# Changing a nanobody against ClpS, trial by trial

The target was a ClpS core domain-containing adaptor protein from an unclassified Helicobacter.

Target sequence: MNDNSLQKDSVLPIFNAVVILKDDDLTLEFLLSLLTSLFRKNEMEANDIIMDVYHNDESVVGIYTYDIAEYKTQLALGLARSLGESLRLELRRVA

Starting nanobody, numbered sequentially along the chain: QVQLQESGGGLVQAGGSLKLSCTASGLTDSIKYMGWFRQIARKKREFVASISLRSGKANYLDSVKGRFIISRDDAKNTLYLQMNSLKPEDTAVYYCAAVEFSDEGGDFVPVWYWGQGTQVTVSS

Here is the predicted structure of the unmutated complex.
């Protein structure tokens, strides 16, 4: 093991993926609104994510530094609770 | 400017029905949902029902599901809550709400608008 391990730790931020899980009760329009507004997806990206969830039961919505991923996740989950929506999000560490 | 005004509250016997109305003005395309919340004295506001303004899909608090019906008259910009089979525990101040999904300034911020509330009292 050489200096690469030290350099990697000192300069690279920790990233987290925000992952949406399939839920049959989630309103599609609510999900589209989150993707385009909170997660800044264009129409094509949002549709790809929705198709991924439909076919693969989950999709990565975005990859962010930990603080941003946590903020966006908590905001989305709080809004969903306030509207009675069944949103399921997970944070998964990425390298 | 979004303004919401509730009406239709009152006193009703258990088992009875009431229909609440909420007239809205100033709604923009950024308003995505409207809904009803209720507050029992000295408790936090509780979600009751919501409706998506685009799709019309409704969500309900479990304890009111099957008894309450949220609906909208788009031509009148009026939101309704039909409350059937009322119980004493439904006694509360009912609030109309709207939420805007805004990203002005580059950050997503849900912005909530509230009416002044209407009292519903269900006697046993």
């Amino acid at each position: 093991m050489n200096d690469n391990s030290l350099q990697k730790d000192s300069v690279l931020p920790i990233f987290n993926a925000v992952v949406i899980l399939k839920d049959d009760d989630l309103t599609l329009e609510f999900l589209l609104s989150l993707l385009t507004s909170l997660f800044r997806k264009n129409e094509m990206e949002a549709n790809d994510i929705i198709m991924d969830v439909y076919h693969n039961d989950e999709s990565v919505v975005g990859i962010y530094t930990y603080d941003i991923a946590e903020y966006k996740t908590q905001l989305a989950l709080g809004l969903a609770r306030s509207l009675g929506e069944s949103l399921r999000l997970e944070l998964r560490r990425v390298a | 400017q979004v303004q919401l005004q509730e009406s239709g509250g009152g006193l009703v016997q258990a088992g009875g029905s009431l229909k609440l109305s909420c007239t809205a003005s100033g709604l923009t395309d950024s308003i995505k949902y409207m809904g009803w919340f209720r507050q029992i004295a000295r408790k936090k506001r509780e979600f009751v029902a919501s409706i998506s303004l685009r799709s019309g899909k409704a969500n309900y608090l479990d304890s009111v599901k099957g008894r309450f019906i949220i609906s909208r008259d788009d031509a009148k910009n009026t939101l309704y809550l039909q409350m059937n089979s009322l119980k004493p525990e439904d006694t509360a101040v009912y609030y109309c709400a709207a939420v805007e999904f805004s990203d002005e300034g580059g950050d997503f911020v849900p912005v909530w608008y509230w009416g002044q509330g209407t009292q519903v009292t269900v006697s046993s």

Nothing was measured in a lab, and every structure and effect on binding here is a model's prediction.

## Trial 1: Arg54Phe and Phe101Arg

The binder's Arg54, in CDR2, rested against the target's Glu29, while Phe101, in CDR3, lay against target Phe30, Ser33, Leu79 and Leu83. Engineered into the starting design, Arg54Phe and Phe101Arg greatly loosened predicted binding.

The model could no longer place the nanobody reliably. A charge in a greasy patch could explain this, as could the loss of a positive neighbour for Glu29. Both changes were dropped.

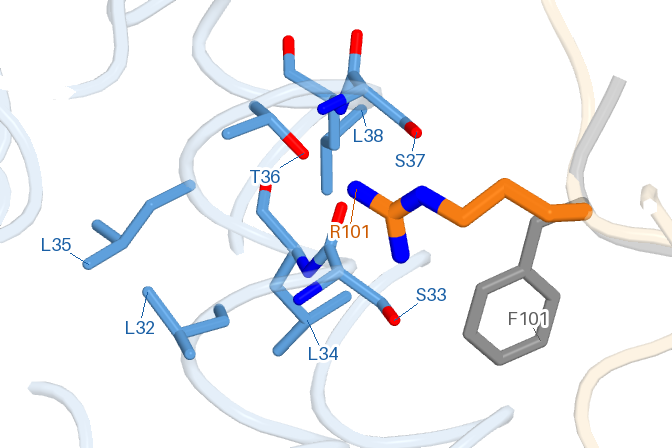
Phe101Arg laid onto the earlier pose near target Ser33 and Ser37, with the old side chain gray, the new one orange and target residues blue. Throughout, dashed lines are the polar contacts of just the one model drawn; the text counts only contacts that most of the models share.

## Trial 2: Gly106Glu and Phe108Thr

In CDR3, the backbone of Gly106 hydrogen-bonded to the target's Arg40, and Phe108 nestled among target Ser37, Leu38, Leu75 and Leu79. With Gly106Glu and Phe108Thr, predicted binding was diminished.

Glu106 only grazed Arg40, Thr108 lost the leucines, and the binder's Asp103 gave up its salt bridge to Arg40. New contacts elsewhere apparently did not make up for this, and the incumbent stayed.

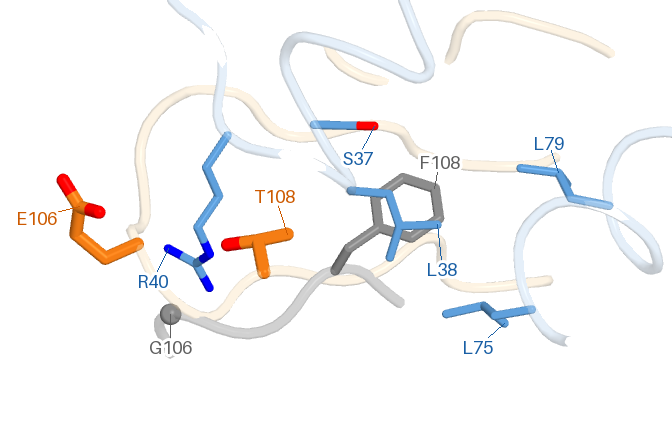
Gly106Glu and Phe108Thr beside target Ser37, Leu38, Arg40, Leu75 and Leu79.

## Trial 3: Ser50Lys

Ser50, in CDR2, touched the target's Leu83 and hydrogen-bonded to its backbone. For the Ser50Lys variant, predicted affinity fell relative to the incumbent.

Lys50 kept that bond and added a salt bridge to target Glu85. But its binder neighbours shifted: Tyr33 and Asn59 lost their contacts with Leu83, and Lys57 lost its hydrogen bond to target Thr27. The long side chain probably crowded them, and it was not kept.

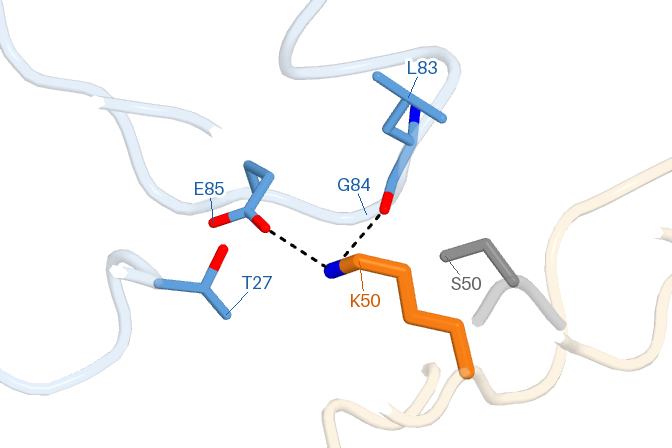
Ser50Lys with target Thr27, Leu83, Gly84 and Glu85.

## Trial 4: Phe108Thr

This trial changed only the binder's Phe108, the ring set among target Ser37, Leu38, Leu75 and Leu79. Compared with the incumbent, Phe108Thr produced much looser predicted binding and was discarded.

No dependable pose emerged. Threonine is probably too short and polar to cover those leucines. The milder loss in trial 2 hinted that Glu106 had partly compensated, though the contacts did not show how.

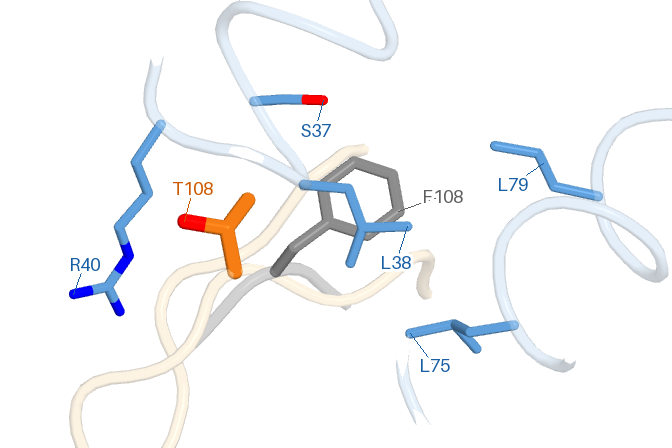
Phe108Thr near target Ser37, Leu38, Leu75 and Leu79.

## Trial 5: Tyr33His and Gly106Thr

Tyr33, in CDR1, leaned on the target's Phe30 and Leu83 and hydrogen-bonded to its Glu85. Binder Gly106 held target Arg40 through its backbone. After Tyr33His and Gly106Thr, predicted binding was sharply reduced.

The complex became uncertain, and neither change survived. Histidine may lack tyrosine's reach, and branched threonine may restrict a loop that relied on glycine's flexibility.

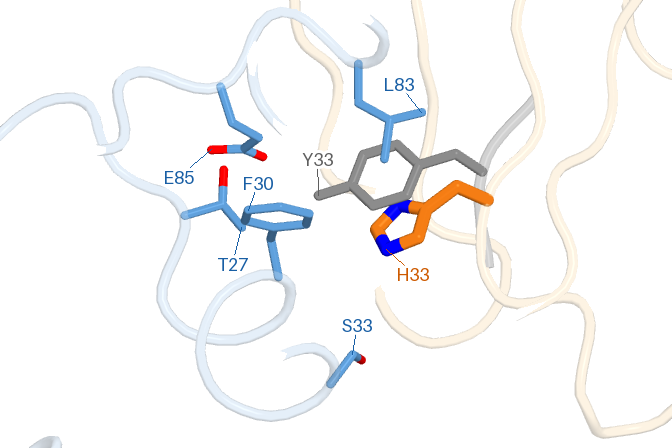
Tyr33His with target Phe30, Leu83 and Glu85.

## Trial 6: Asp103Glu and Pro110Asn

In CDR3, Asp103 formed a salt bridge with the target's Arg40, and Pro110 sat against target Leu75 and Leu79. With Asp103Glu and Pro110Asn, predicted affinity improved, and this variant became the incumbent.

Glu103 made no lasting contact, and Asn110 touched only Leu79, so the contacts did not explain the gain. Removing proline may have relaxed the loop, but neither change could be credited alone.

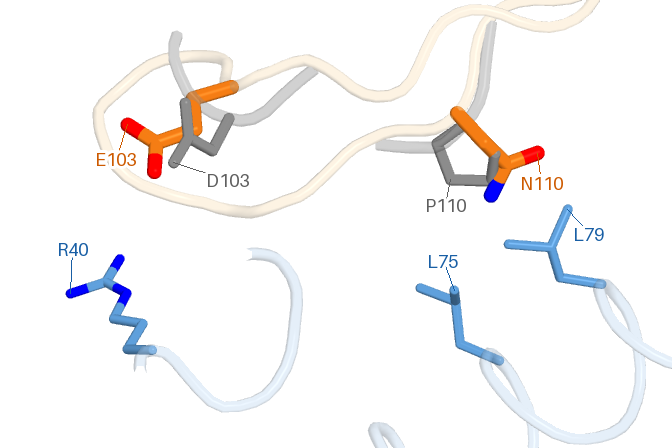
Asp103Glu and Pro110Asn with target Arg40, Leu75 and Leu79.

## Trial 7: Val99Ala

Val99, near the start of CDR3, touched the target's Leu83. Built into the incumbent, Val99Ala loosened predicted binding severely.

The model found no convincing arrangement. Trimming valine may have left a gap beside Leu83 or removed support for the loop, so valine stayed.

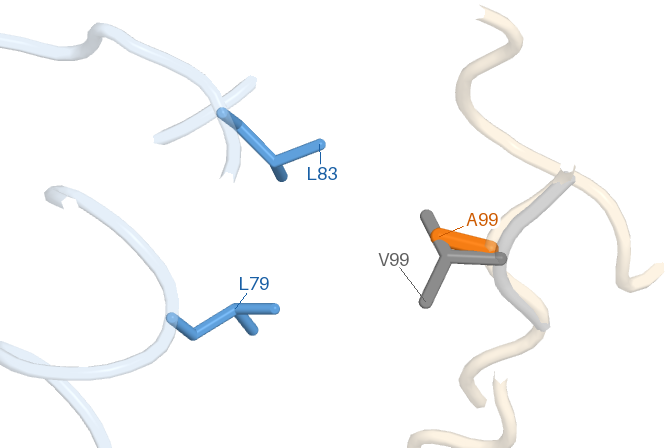
Val99Ala laid onto the earlier pose beside target Leu79 and Leu83.

## Trial 8: Tyr33Leu and Phe101Leu

The binder's Tyr33 met target Phe30, Leu83 and Glu85, while its Phe101 covered target Phe30, Ser33 and Leu79. Predicted binding was greatly diminished by Tyr33Leu and Phe101Leu, which were set aside.

The nanobody had no clear docking position. Leucine is hydrophobic but offers neither a broad, flat ring nor a hydroxyl for Glu85, which suggested that greasiness alone was insufficient for at least one of these sites.

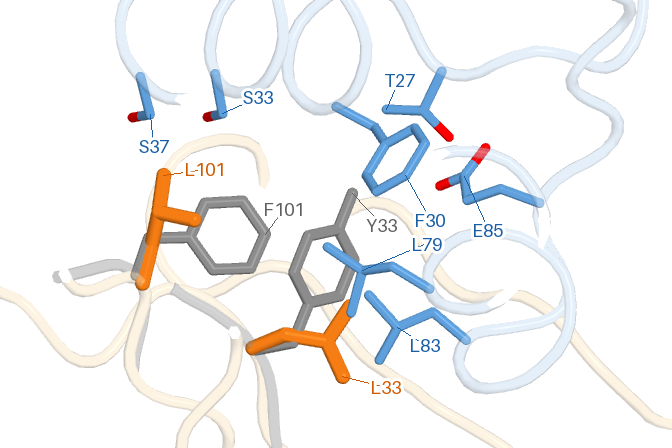
Tyr33Leu and Phe101Leu laid onto the earlier pose near target Phe30, Leu79, Leu83 and Glu85.

## Trial 9: Tyr33Arg

Here the binder's Tyr33 changed alone, with its ring against target Phe30 and Leu83 and its hydrogen bond to Glu85. For Tyr33Arg, predicted affinity fell steeply, and the incumbent was retained.

The pose could not be trusted. Arginine could in principle pair with Glu85, but its charged tip probably suited the hydrophobic neighbours poorly.

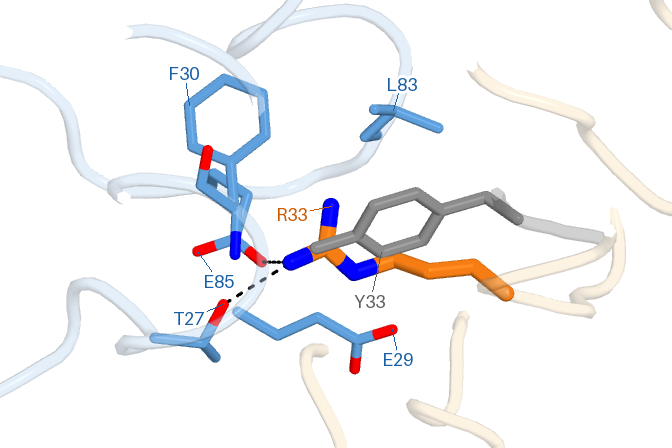
Tyr33Arg with target Glu29, Phe30, Leu83 and Glu85.

## Trial 10: Ser52Arg and Glu103Tyr

Ser52, in CDR2, hydrogen-bonded to the target's Glu29, while binder Glu103 had no stable partner. Together, Ser52Arg and Glu103Tyr produced tighter predicted binding than the incumbent, and both were carried forward.

Arg52 lay along Glu29, formed a salt bridge with it and reached target Ser33 with a hydrogen bond. Tyr103 rested on target Ser37 and Arg40 and hydrogen-bonded to the backbone of Thr36 and Ser37. Elsewhere, binder Lys57 gained a salt bridge to target Glu85, while Ser50 and Val99 stopped pressing against Leu83. Either new side chain could have driven the gain.

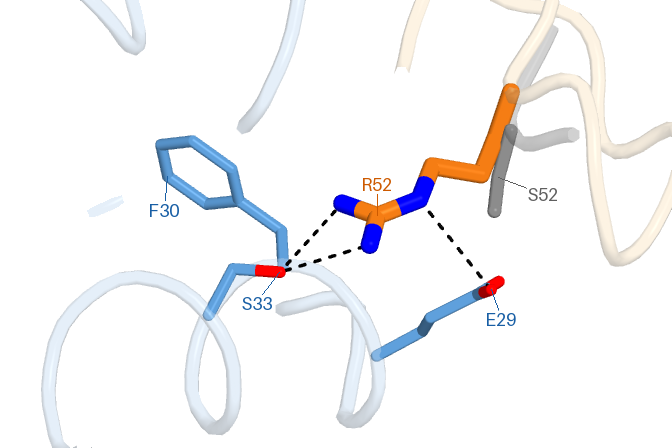
Ser52Arg with target Glu29, Phe30 and Ser33.

## Trial 11: Arg54His and Phe108Ala

The binder's Arg54 now formed a salt bridge with target Glu29, and Phe108 still lay among target Ser37, Leu38, Leu75 and Leu79. After Arg54His and Phe108Ala, predicted binding was heavily reduced.

His54 held no consistent contact, and Ala108 reached only Leu38. Binder Arg52 also lost its salt bridge to Glu29, and Gly106 its bond to target Arg40. Both the charged and the hydrophobic anchors seemed weakened, and the pair was dropped.

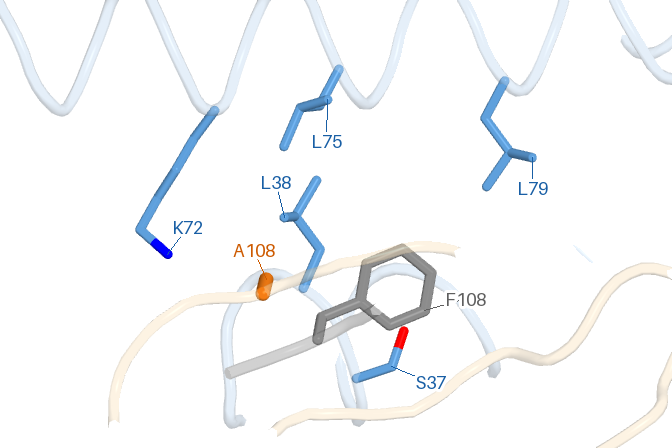
Phe108Ala with target Ser37, Leu38, Leu75 and Leu79.

## Trial 12: Phe101Leu and Trp112Gly

Binder Phe101 touched target Ser33, Leu79 and Leu83, and Trp112, late in CDR3, covered target Ser82 and Leu83. With Phe101Leu and Trp112Gly, predicted affinity worsened greatly.

No reliable complex was found. Removing two rings probably stripped much of the cover from Leu83, though their separate costs were unknown. The incumbent kept both rings.

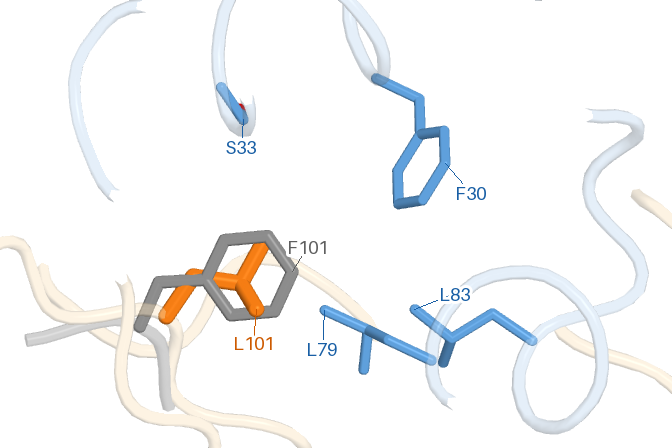
Phe101Leu laid onto the earlier pose near target Phe30, Ser33, Leu79 and Leu83.

## Trial 13: Phe101Asn and Asn110Thr

The binder's Phe101 and Asn110 both met target Leu79, with the ring also reaching Ser33 and Leu83. Introduced into the incumbent, Phe101Asn and Asn110Thr loosened predicted binding drastically and went no further.

The placement was again uncertain. A small polar amide at 101 was a likely poor match for the leucines, although Thr110 may have contributed.

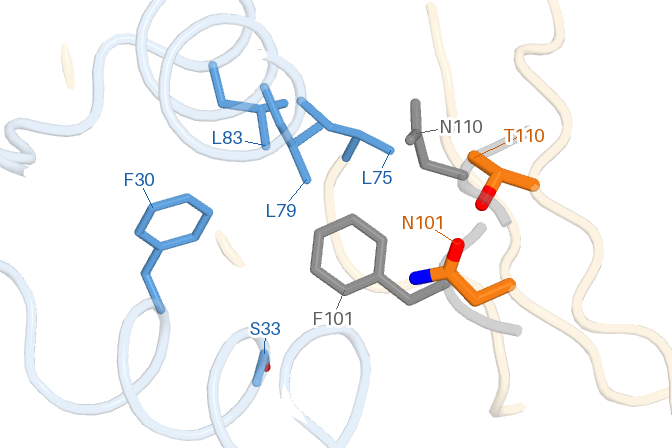
Phe101Asn and Asn110Thr laid onto the earlier pose near target Leu75, Leu79 and Leu83.

## Trial 14: Ser50Ile and Gly106Asn

Binder Ser50 hydrogen-bonded to the backbone of target Leu83, and the backbone of Gly106 to target Arg40. Predicted binding was strongly diminished by Ser50Ile and Gly106Asn.

The model did not settle on a pose, and both were rejected. Isoleucine adds bulk and has no hydroxyl, while asparagine may have altered the loop's shape near Arg40.

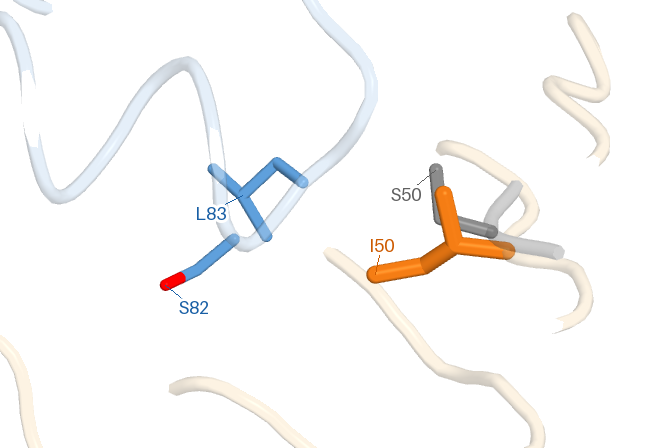
Ser50Ile beside target Ser82 and Leu83.

## Trial 15: Phe101Leu and Phe108Arg

These two CDR3 rings shared the target's Leu79, with Phe101 extending to Ser33 and Leu83, and Phe108 to Ser37, Leu38 and Leu75. For Phe101Leu with Phe108Arg, predicted affinity fell far below the incumbent's.

There was no credible pose. Besides the lost rings, arginine would have put a charge among leucines and close to the target's own positive Arg40. Neither change was kept.

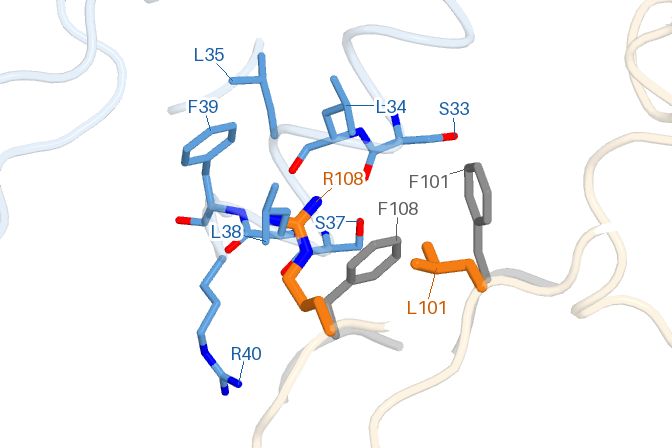
Phe101Leu and Phe108Arg laid onto the earlier pose near target Ser33, Ser37, Leu38 and Arg40.

## Trial 16: Ser50Lys

Ser50Lys was tried again, now in a binder carrying Arg52, Tyr103 and Asn110, where the serine still bonded to the backbone of target Leu83. It produced much looser predicted binding than the incumbent and was discarded.

This time the model gave no dependable pose. Nearby Arg52 may have added charge repulsion to the crowding suspected in trial 3.

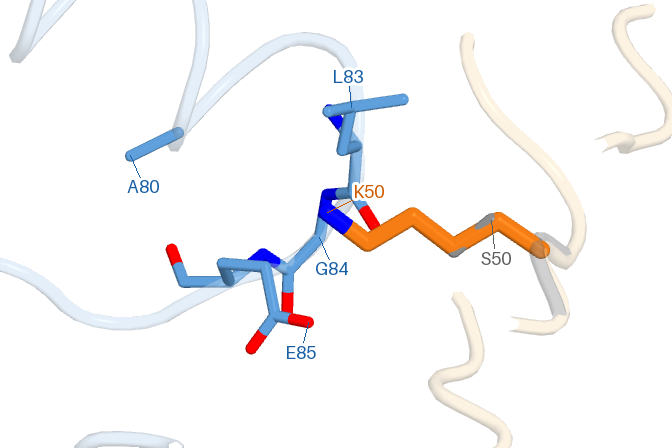
Ser50Lys laid onto the earlier pose beside target Leu83, Gly84 and Glu85.

## Trial 17: Tyr103Arg and Asp107Gly

In CDR3, Tyr103 lay against target Ser37 and Arg40 and bonded to the backbone of Thr36 and Ser37, while Asp107 just brushed Arg40. After Tyr103Arg and Asp107Gly, predicted binding was greatly reduced.

The docking became unreliable. Adding a positive charge and removing a negative one probably made the loop repel Arg40. The incumbent stood.

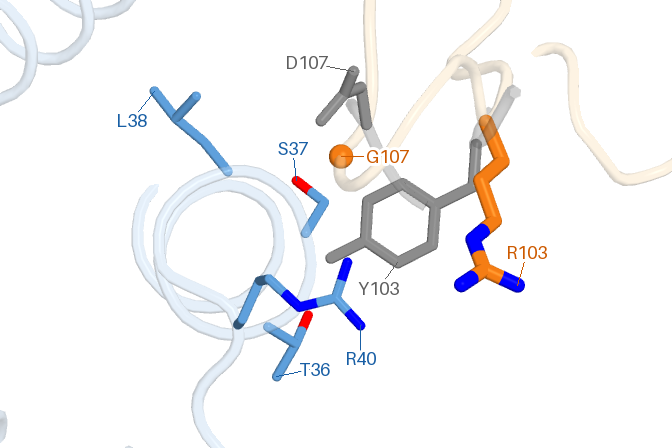
Tyr103Arg and Asp107Gly laid onto the earlier pose near target Thr36, Ser37 and Arg40.

## Trial 18: Tyr33Ser

The binder's Tyr33 pressed against target Phe30, Leu83 and Glu85, and hydrogen-bonded to the last. With Tyr33Ser, predicted affinity worsened sharply, so tyrosine stayed.

No trustworthy complex resulted. Serine kept a hydroxyl, but without the ring it could probably neither reach Glu85 nor cover the hydrophobic pair.

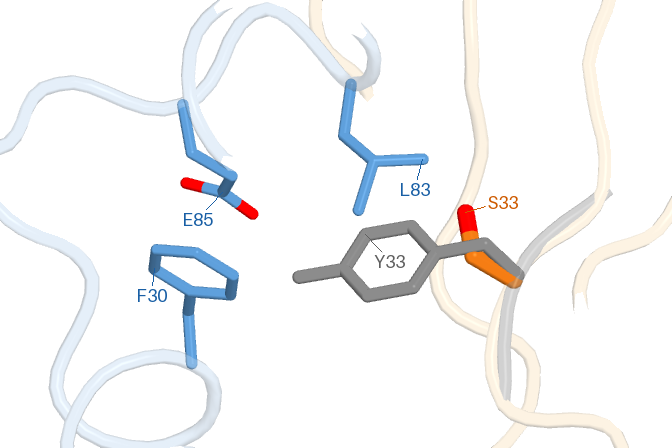
Tyr33Ser laid onto the earlier pose near target Phe30, Leu83 and Glu85.

## Trial 19: Tyr103Glu

Binder Tyr103 touched target Ser37 and Arg40 and held the backbone of Thr36 and Ser37. Engineered into the incumbent, Tyr103Glu tightened predicted binding and was kept.

Glu103 traded those contacts for a salt bridge to Arg40, suggesting that matching the charge mattered more than covering surface. The same glutamate had found no steady partner in trial 6, a difference the contacts did not explain. This variant differed from that design only by Ser52Arg, which isolated Arg52 as a predicted gain.

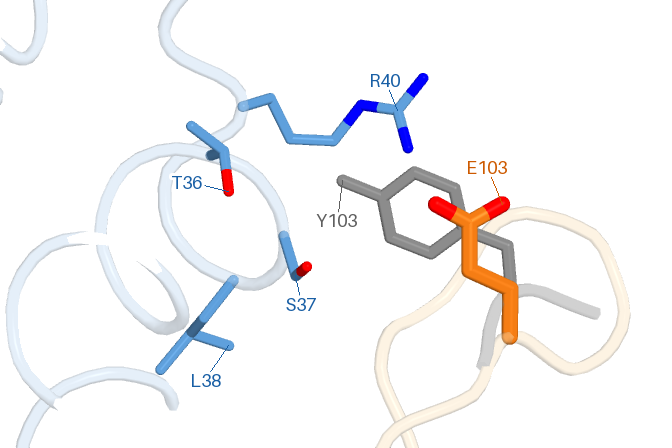
Tyr103Glu with target Thr36, Ser37, Leu38 and Arg40.

## What this target wants from a binder

The best design came from trial 19 and carried Ser52Arg, Asp103Glu and Pro110Asn. Its predicted binding was far better than the starting design's, and its interface was modelled with confidence.

Final sequence: QVQLQESGGGLVQAGGSLKLSCTASGLTDSIKYMGWFRQIARKKREFVASIRLRSGKANYLDSVKGRFIISRDDAKNTLYLQMNSLKPEDTAVYYCAAVEFSEEGGDFVNVWYWGQGTQVTVSS

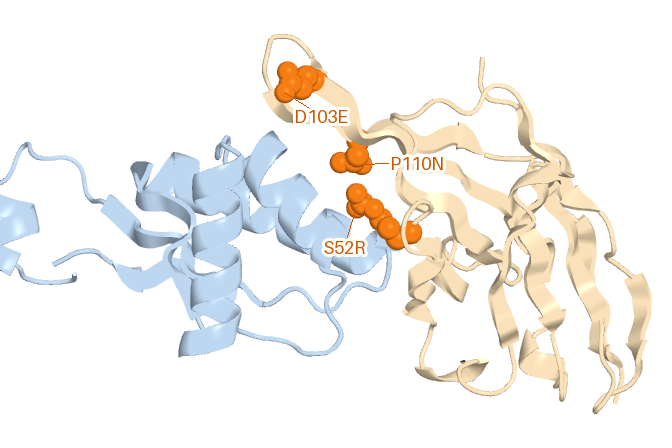
The final complex, with the target pale blue, the binder pale orange and side chains that differ from the start as orange spheres.

The predictions favored aromatic cover for the target's hydrophobic patch. Binder Tyr33 met Phe30 and Leu83 while bonding to Glu85, and Phe108 covered Leu38, Leu75 and Leu79. Single changes supported both, as well as Val99, although it had no direct contact in the final model. Phe101 and Trp112 also looked important, but were only changed in pairs. The target's Leu83 was a hub, also touched by framework Phe47 and held through its backbone by binder Ser50 and Asn59.

Around that patch, the predictions favored complementary charge: binder Arg52 and Arg54 by the target's Glu29, and Glu103 facing its Arg40. Binder Ser55 and Lys57 added hydrogen bonds to target Glu29 and Thr27. Small residues were preferred at binder positions 50 and 106, though Gly106 was never changed alone, and position 110 accepted asparagine.

The models disfavored shrinking the aromatic side chains or replacing them with charges in the hydrophobic patch, adding bulk at binder position 50, and making CDR3 more positive near the target's Arg40.